Interviewer: The target is an LppP/LprE family lipoprotein from Mycolicibacterium, possibly just one domain of it: MVPPLWGVHTWSVGRSEQHGEITWALALIAQGTVSSPEHLLLFHRGVYVGTATADPRPYTRVLDVTGDVVTVEYRWLLGEEPLAAPAGVGTVRYQVSPQGVRPLDPPPWPQH

The starting design is a 77-residue minibinder: LSLFLEVEMIYAIILIPAREMYYDGGMSKKEVKKQIEIYAKESKKELKAEGKFDDEDIDKQMKQMVKNAKKEVEKLN

Backbone model:
């Protein structure tokens, strides 16, 4: 992909999987590390319907796709632990439809 | 992957930096739309170079994708 001008990140698709009518794809930044922000792209019947979160997040892993619901594990740093071993963990389920992406659970990570 | 899904993934990937350029980068919608055309032109060249799909099909689907991406940029507040 051609990198963007103007100091924004270069994004590309890393891993993707299709499960029935749902496809997900993990968008990664160029030269990212284990703690770099990621976007989870969601598609319904091959049509892009949005990202799982408004802002990118690190440590995003798809655990399950059942019907129109995608279960995503997020991790986050709680303190001074290594970046490769974040201590916080939680999940959010997302309902994926032609109308978009609807979170079914509150975000598990600490808010500001 | 099918051509349709390949183009939809390019569409999704284009919209991420488009939003960044607008909200974080302070670019106007007009400037962002111009960057979308630049990205799409380069992505189209890469798709054609892969040789997996018909060039006319690529042109047609990429043109529609650019129109759709510009519509999404126009919706930003």
């Amino acid at each position: 992909m051609v990198p963007p001008l103007w100091g924004v990140h270069t994004w590309s698709v890393g891993r993707s999987e299709q499960h029935g009518e749902i496809t997900w794809a993990l968008a990664l930044i160029a030269q990212g590390t284990v703690s770099s922000p990621e976007h989870l792209l969601l598609f319904h019947r091959g049509v892009y319907v949005g990202t799982a979160t408004a802002d990118p997040r690190p440590y995003t892993r798809v655990l399950d796709v059942t019907g129109d619901v995608v279960t995503v594990e997020y991790r986050w740093l709680l303190g001074e632990e290594p970046l490769a071993a974040p201590a916080g963990v939680g999940t959010v389920r997302y309902q994926v439809s032609p109308q978009g992406v609807r979170p079914l659970d509150p975000p598990p990570w600490p808010q500001h | 992957l099918s051509l349709f899904l390949e183009v939809e993934m390019i569409y999704a990937i284009i919209l991420i930096p488009a939003r960044e350029m607008y909200y974080d980068g302070g670019m106007s919608k007009k400037e962002v739309k111009k960057q979308i055309e630049i990205y799409a032109k380069e992505s189209k060249k890469e798709l054609k170079a892969e040789g997996k799909f018909d060039d006319e099909d690529i042109d047609k689907q990429m043109k529609q994708m650019v129109k759709n991406a510009k519509k999404e940029v126009e919706k930003l507040n």

How does it sit?

Designer: Its first helix lies across the target's strands. Binder Met9, Ala12, Ile13 and Ile16 cover a largely hydrophobic patch that includes target Trp11, Val13, Leu41 and Phe43. On either side, binder Glu8 and Glu20 make hydrogen bonds, while the second helix touches target Val2 and Trp6. Every structure and outcome here is computed, with nothing measured in a lab.

Interviewer: The first candidate is E20N. Binder Glu20 touches target Val8 and hydrogen-bonds to Trp11 and the His9 backbone. Does the replacement favour binding or disfavour it?

Designer: It is predicted to disfavour it. Asn20 holds no steady contact, perhaps because it is too short. Binder Ile13 also loses target Ser12, and binder Ile16 trades target Trp11 for Thr51, so the hydrogen bonds may not be the cause. The start remains the working design, against which candidates are compared.

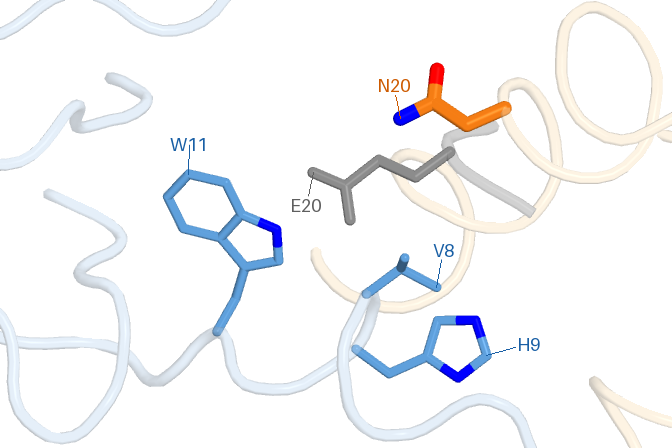
E20N beside target Val8, His9 and Trp11, with the old side chain gray, the new one orange and target residues blue. The close-ups each come from a single predicted structure, whose polar contacts are dashed; the discussion ignores those that don't recur across predictions.

Interviewer: Ser43, in the binder's second helix, has no steady target contact. Would S43E be worth keeping?

Designer: No, predicted binding declines. Glu43 makes no steady contact either, and binder Glu20 loses its hydrogen bonds. The effect seems indirect, and the contacts don't settle its cause.

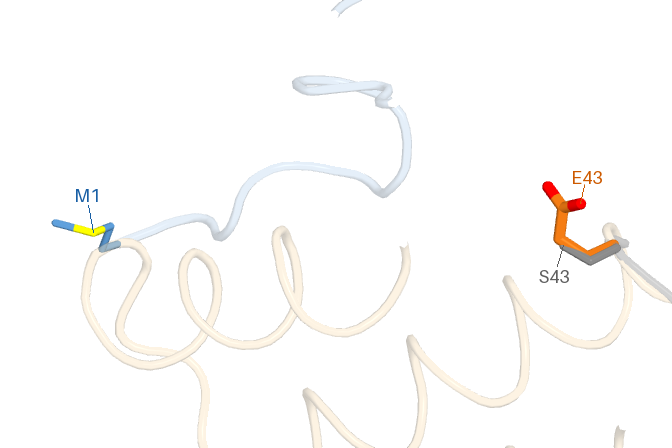
S43E, shown with target Met1.

Interviewer: Binder Phe4 rests on target Gly46 and Val47. Predict the outcome of F4N on complex formation.

Designer: It is predicted to be about unchanged, and Phe4 stays. Asn4 gives up those contacts, while binder Glu8 gains packing against target Tyr48. The ring appears dispensable.

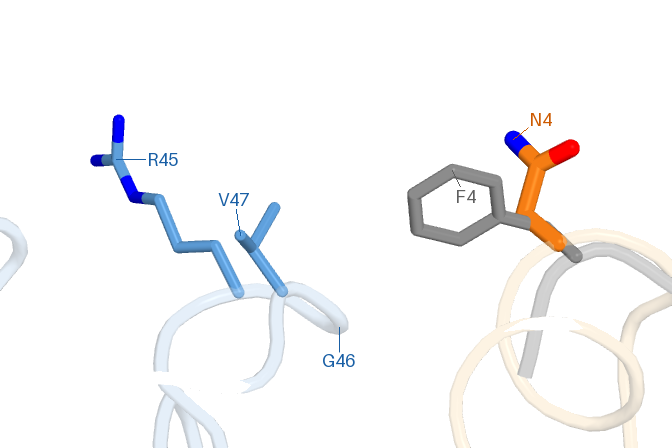
F4N beside target Arg45, Gly46 and Val47.

Interviewer: Binder Ala12 sits against target Leu41, Phe43 and Tyr48. Does A12I favour binding or disfavour it?

Designer: It strongly disfavours it in the prediction, which no longer places the binder reliably. Alanine probably lets the helix lie close to the strands, leaving no room for a branched side chain.

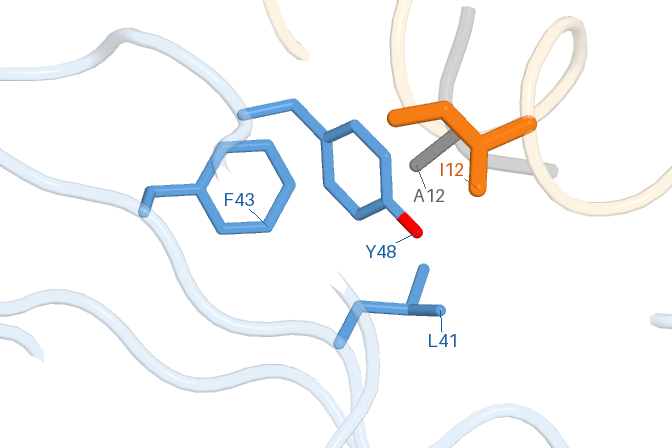
A12I with target Leu41, Phe43 and Tyr48.

Interviewer: Binder Tyr11 touches target Tyr48, and binder Ile13 touches target Trp11, Ser12, Val13 and Leu41. Would Y11W with I13F be worth keeping?

Designer: No, predicted binding falls sharply, and no dependable arrangement emerges. The larger rings may crowd the interface, but neither replacement can be blamed alone.

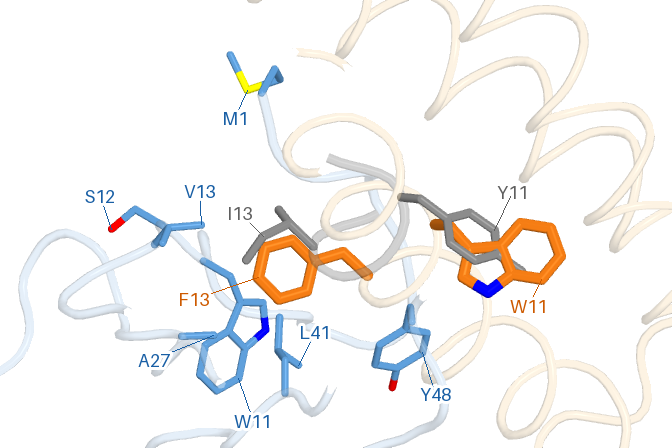
Y11W and I13F with target Trp11, Val13, Leu41 and Tyr48.

Interviewer: Binder Ile16 lies against target Trp11 and His39. What should I16Y do to complex formation?

Designer: Complex formation is predicted to be heavily disfavoured, with the binder's position uncertain. A long, rigid ring with a polar tip may not fit where compact isoleucine does.

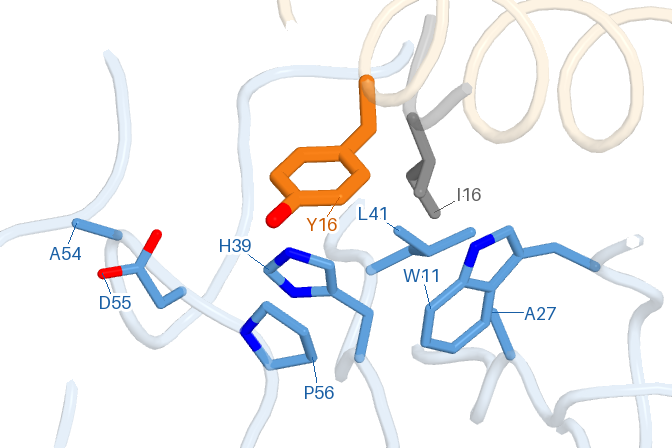
I16Y near target Trp11, Ala27, His39 and Leu41.

Interviewer: A12L with I13L changes both binder residues that meet target Leu41. Does the pair favour binding or disfavour it?

Designer: It greatly disfavours modelled binding, leaving no trustworthy pose. Crowding at binder position 12 would agree with A12I, though the altered branching at 13 could also contribute.

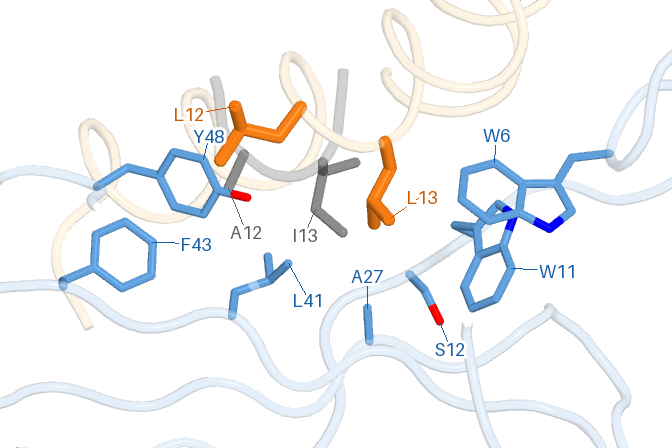
A12L and I13L with target Trp11, Leu41, Phe43 and Tyr48.

Interviewer: Take binder Ile13 alone, on the patch around target Trp11 and Val13. Would I13A be worth adopting?

Designer: No, expected binding drops steeply, and the binder has no clear placement. Alanine probably leaves bare the hydrophobic surface that isoleucine covers.

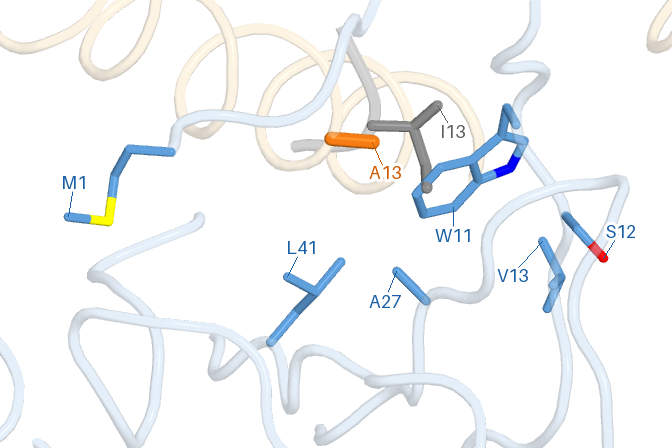
I13A beside target Trp11, Ser12, Val13 and Leu41.

Interviewer: Binder Met9 reaches target Val13 and Phe43. Predict the effect of M9G on complex formation.

Designer: It is predicted to be strongly disfavoured, with no reliable docking. Glycine removes the side chain and tends to loosen helices, and either could matter here.

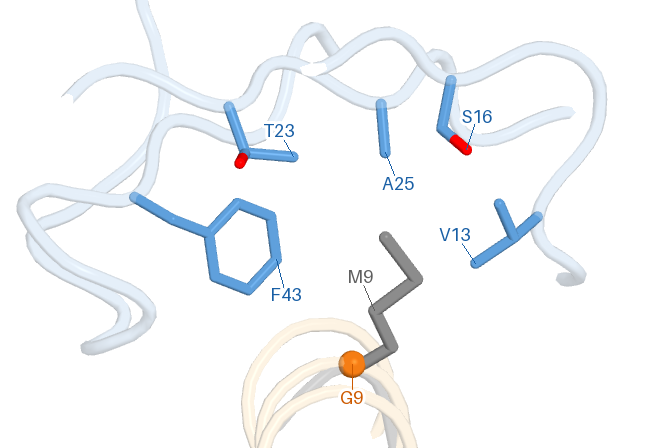
M9G laid onto the working design's pose, with target Val13, Ala25 and Phe43.

Interviewer: At that same contact with target Val13 and Phe43, does M9I favour binding or disfavour it?

Designer: It disfavours predicted binding by a wide margin. Ile9 touches both and adds target Ala25, but the pose shifts. Binder Phe4 loses target Val47, and binder Glu20 its hydrogen bonds. Branching next to the backbone may keep the helix from settling as it does with flexible methionine.

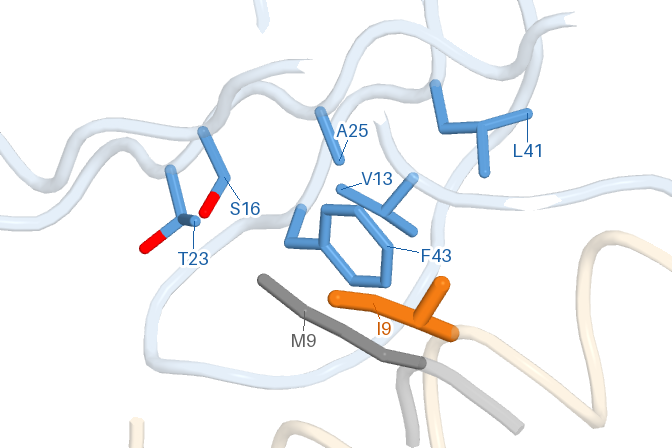
M9I with target Val13, Ala25, Leu41 and Phe43.

Interviewer: Back to binder Ile16, on target Trp11 and His39. Would I16W be worth keeping?

Designer: No, computed binding is far poorer, and the pose is unresolved. Together with I16Y, this suggests too little space for a large aromatic.

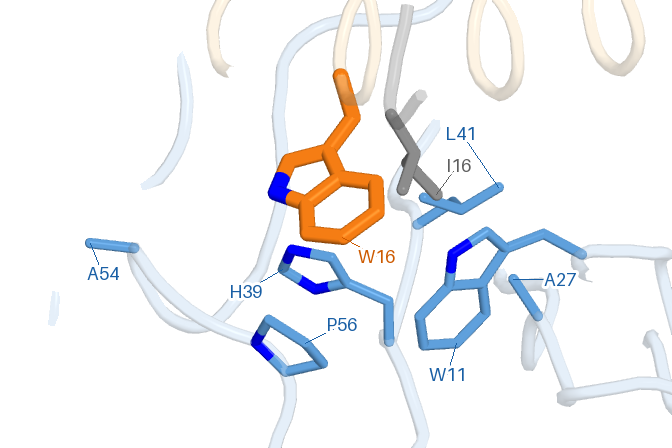
I16W near target Trp11, Ala27, His39 and Leu41.

Interviewer: F4S with M9F alters the binder's contacts with target Gly46 and Val47, and with Val13 and Phe43. What is the forecast for complex formation?

Designer: It is predicted to stay about level, so the working design is still the start. Ser4 has no lasting contact, while Phe9 spreads over target Val13, Ser16, Thr23, Ala25 and Phe43. Binder Glu8 gains packing on target Tyr48, and binder Glu20 loses its contacts. A ring seems tolerated at position 9, though the pair could hide offsetting effects.

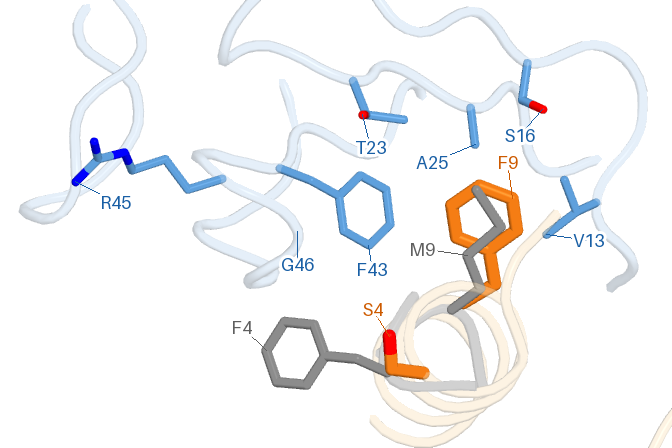
F4S and M9F with target Val13, Thr23, Ala25, Phe43 and Gly46.

Interviewer: Binder Glu8 lies on target Phe43 and Val47 and hydrogen-bonds to the Tyr48 backbone. Does E8Q favour binding or disfavour it?

Designer: It is predicted to favour it, and E8Q enters the working design. Gln8 keeps the same contacts. A neutral amide is probably easier to bury beside hydrophobic residues than a charged carboxylate. Binder Glu20 loses its hydrogen bonds here too, so they appear not to be essential.

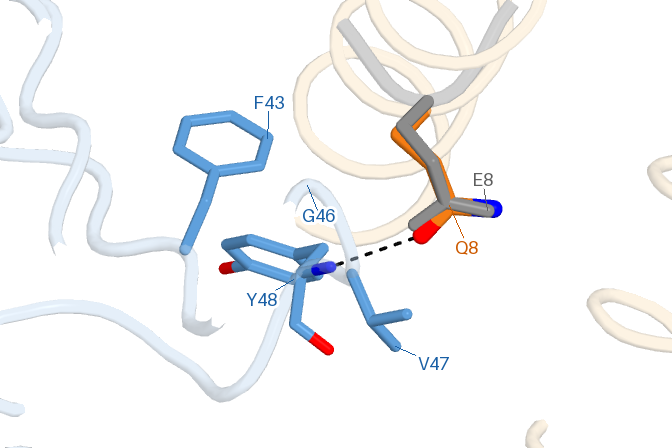
E8Q beside target Phe43, Gly46, Val47 and Tyr48.

Interviewer: In this working design, binder Glu42 in the second helix and Glu56 in the third have no steady target contact. Would E42K with E56K be worth keeping?

Designer: Yes, predicted binding improves, and both are carried forward. Neither lysine holds a contact. Binder Leu5 gains target Thr23, while binder Ile13 loses target Val13. The change in overall charge might help, but the contacts don't explain the gain, and neither replacement can be singled out.

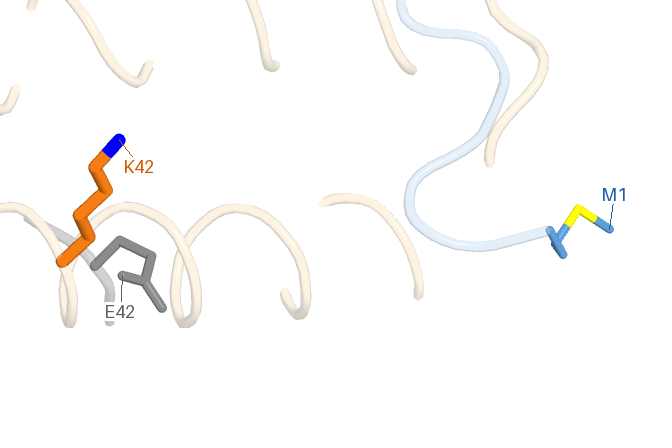
E42K, shown with target Met1.

Interviewer: Binder Leu15 only grazes target Tyr48. Predict the outcome of L15V on complex formation.

Designer: It is predicted to be essentially unaffected, so Leu15 stays. Val15 brushes the same residue, binder Ile13 regains target Val13, and binder Pro17 meets target Trp11. This edge position probably contributes little with either side chain.

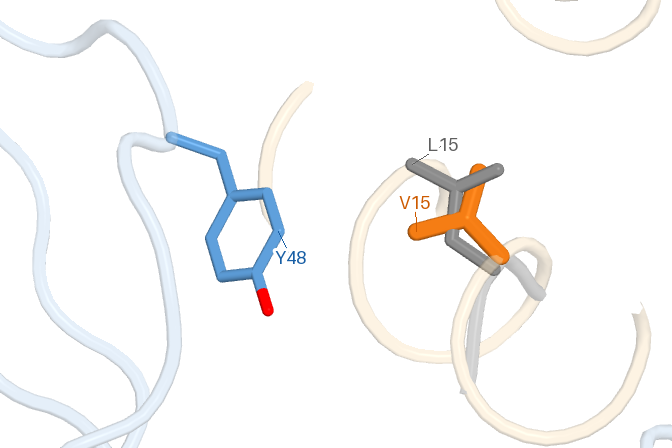
L15V beside target Tyr48.

Interviewer: Tyr39, in the binder's second helix, now rests on target Trp6. Does Y39M favour binding or disfavour it?

Designer: It favours modelled binding and joins the working design. Met39 has no steady target contact, but binder Pro17 gains target Trp11, and binder Met21 gains target Val8. Removing the ring may let that end of the first helix settle closer.

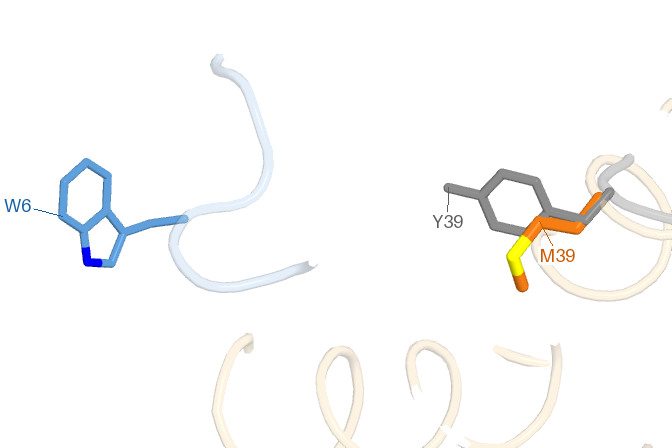
Y39M beside target Trp6.

Interviewer: Binder Met9 now touches target Val13, Ala25 and Phe43. Would M9A be worth keeping?

Designer: No, predicted binding declines severely. Ala9 scarcely reaches target Val13 and Phe43. Binder Leu5 loses target Thr23 and Phe43, and binder Pro17 loses target Trp11. Since alanine suits helices, missing side-chain packing is the likelier cause, which would also fit M9G.

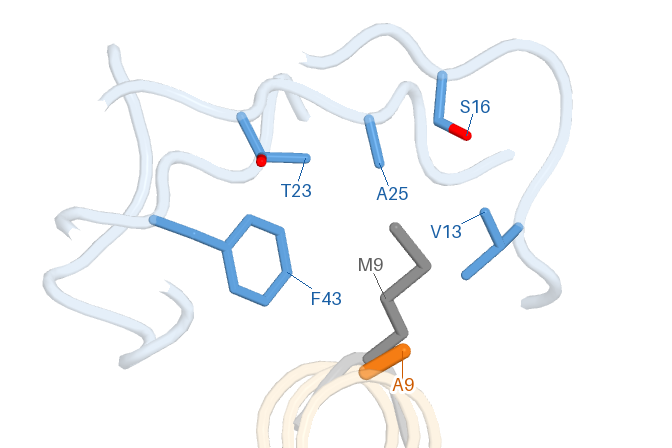
M9A with target Val13, Thr23, Ala25 and Phe43.

Interviewer: Which design ranks best overall?

Designer: The one carrying E8Q, Y39M, E42K and E56K. It ranks far above the start, and its interface is predicted with confidence. Its sequence is: LSLFLEVQMIYAIILIPAREMYYDGGMSKKEVKKQIEIMAKKSKKELKAEGKFDDKDIDKQMKQMVKNAKKEVEKLN

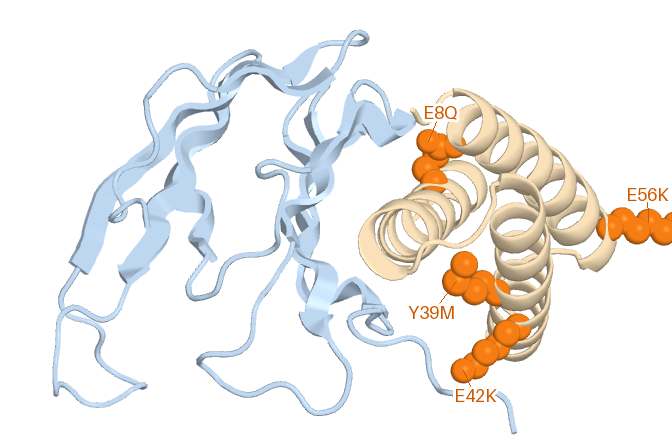
The whole final complex, with the target pale blue, the binder pale orange and side chains that differ from the start as orange spheres.

Interviewer: What does this target want from a binder?

Designer: The predictions favour a helix whose hydrophobic face closely fits target Trp11, Val13, Leu41, Phe43 and Tyr48. On the binder, that means a small alanine at 12, isoleucines at 13 and 16, and a side chain with reach at 9, methionine or possibly phenylalanine. At 8, they prefer neutral glutamine to glutamate for hydrogen bonding to the target's Tyr48 backbone.

Binder positions 4 and 15 look more forgiving. Glutamate fares better than asparagine at 20, although its hydrogen bonds don't persist. Away from the main contacts, the predictions favour methionine at 39 and the lysine pair at 42 and 56, and disfavour glutamate at 43. They weigh most heavily against disturbing the central fit through extra bulk at 12, large aromatics at 16, isoleucine at 9, or trimming 9 or 13 to a tiny side chain.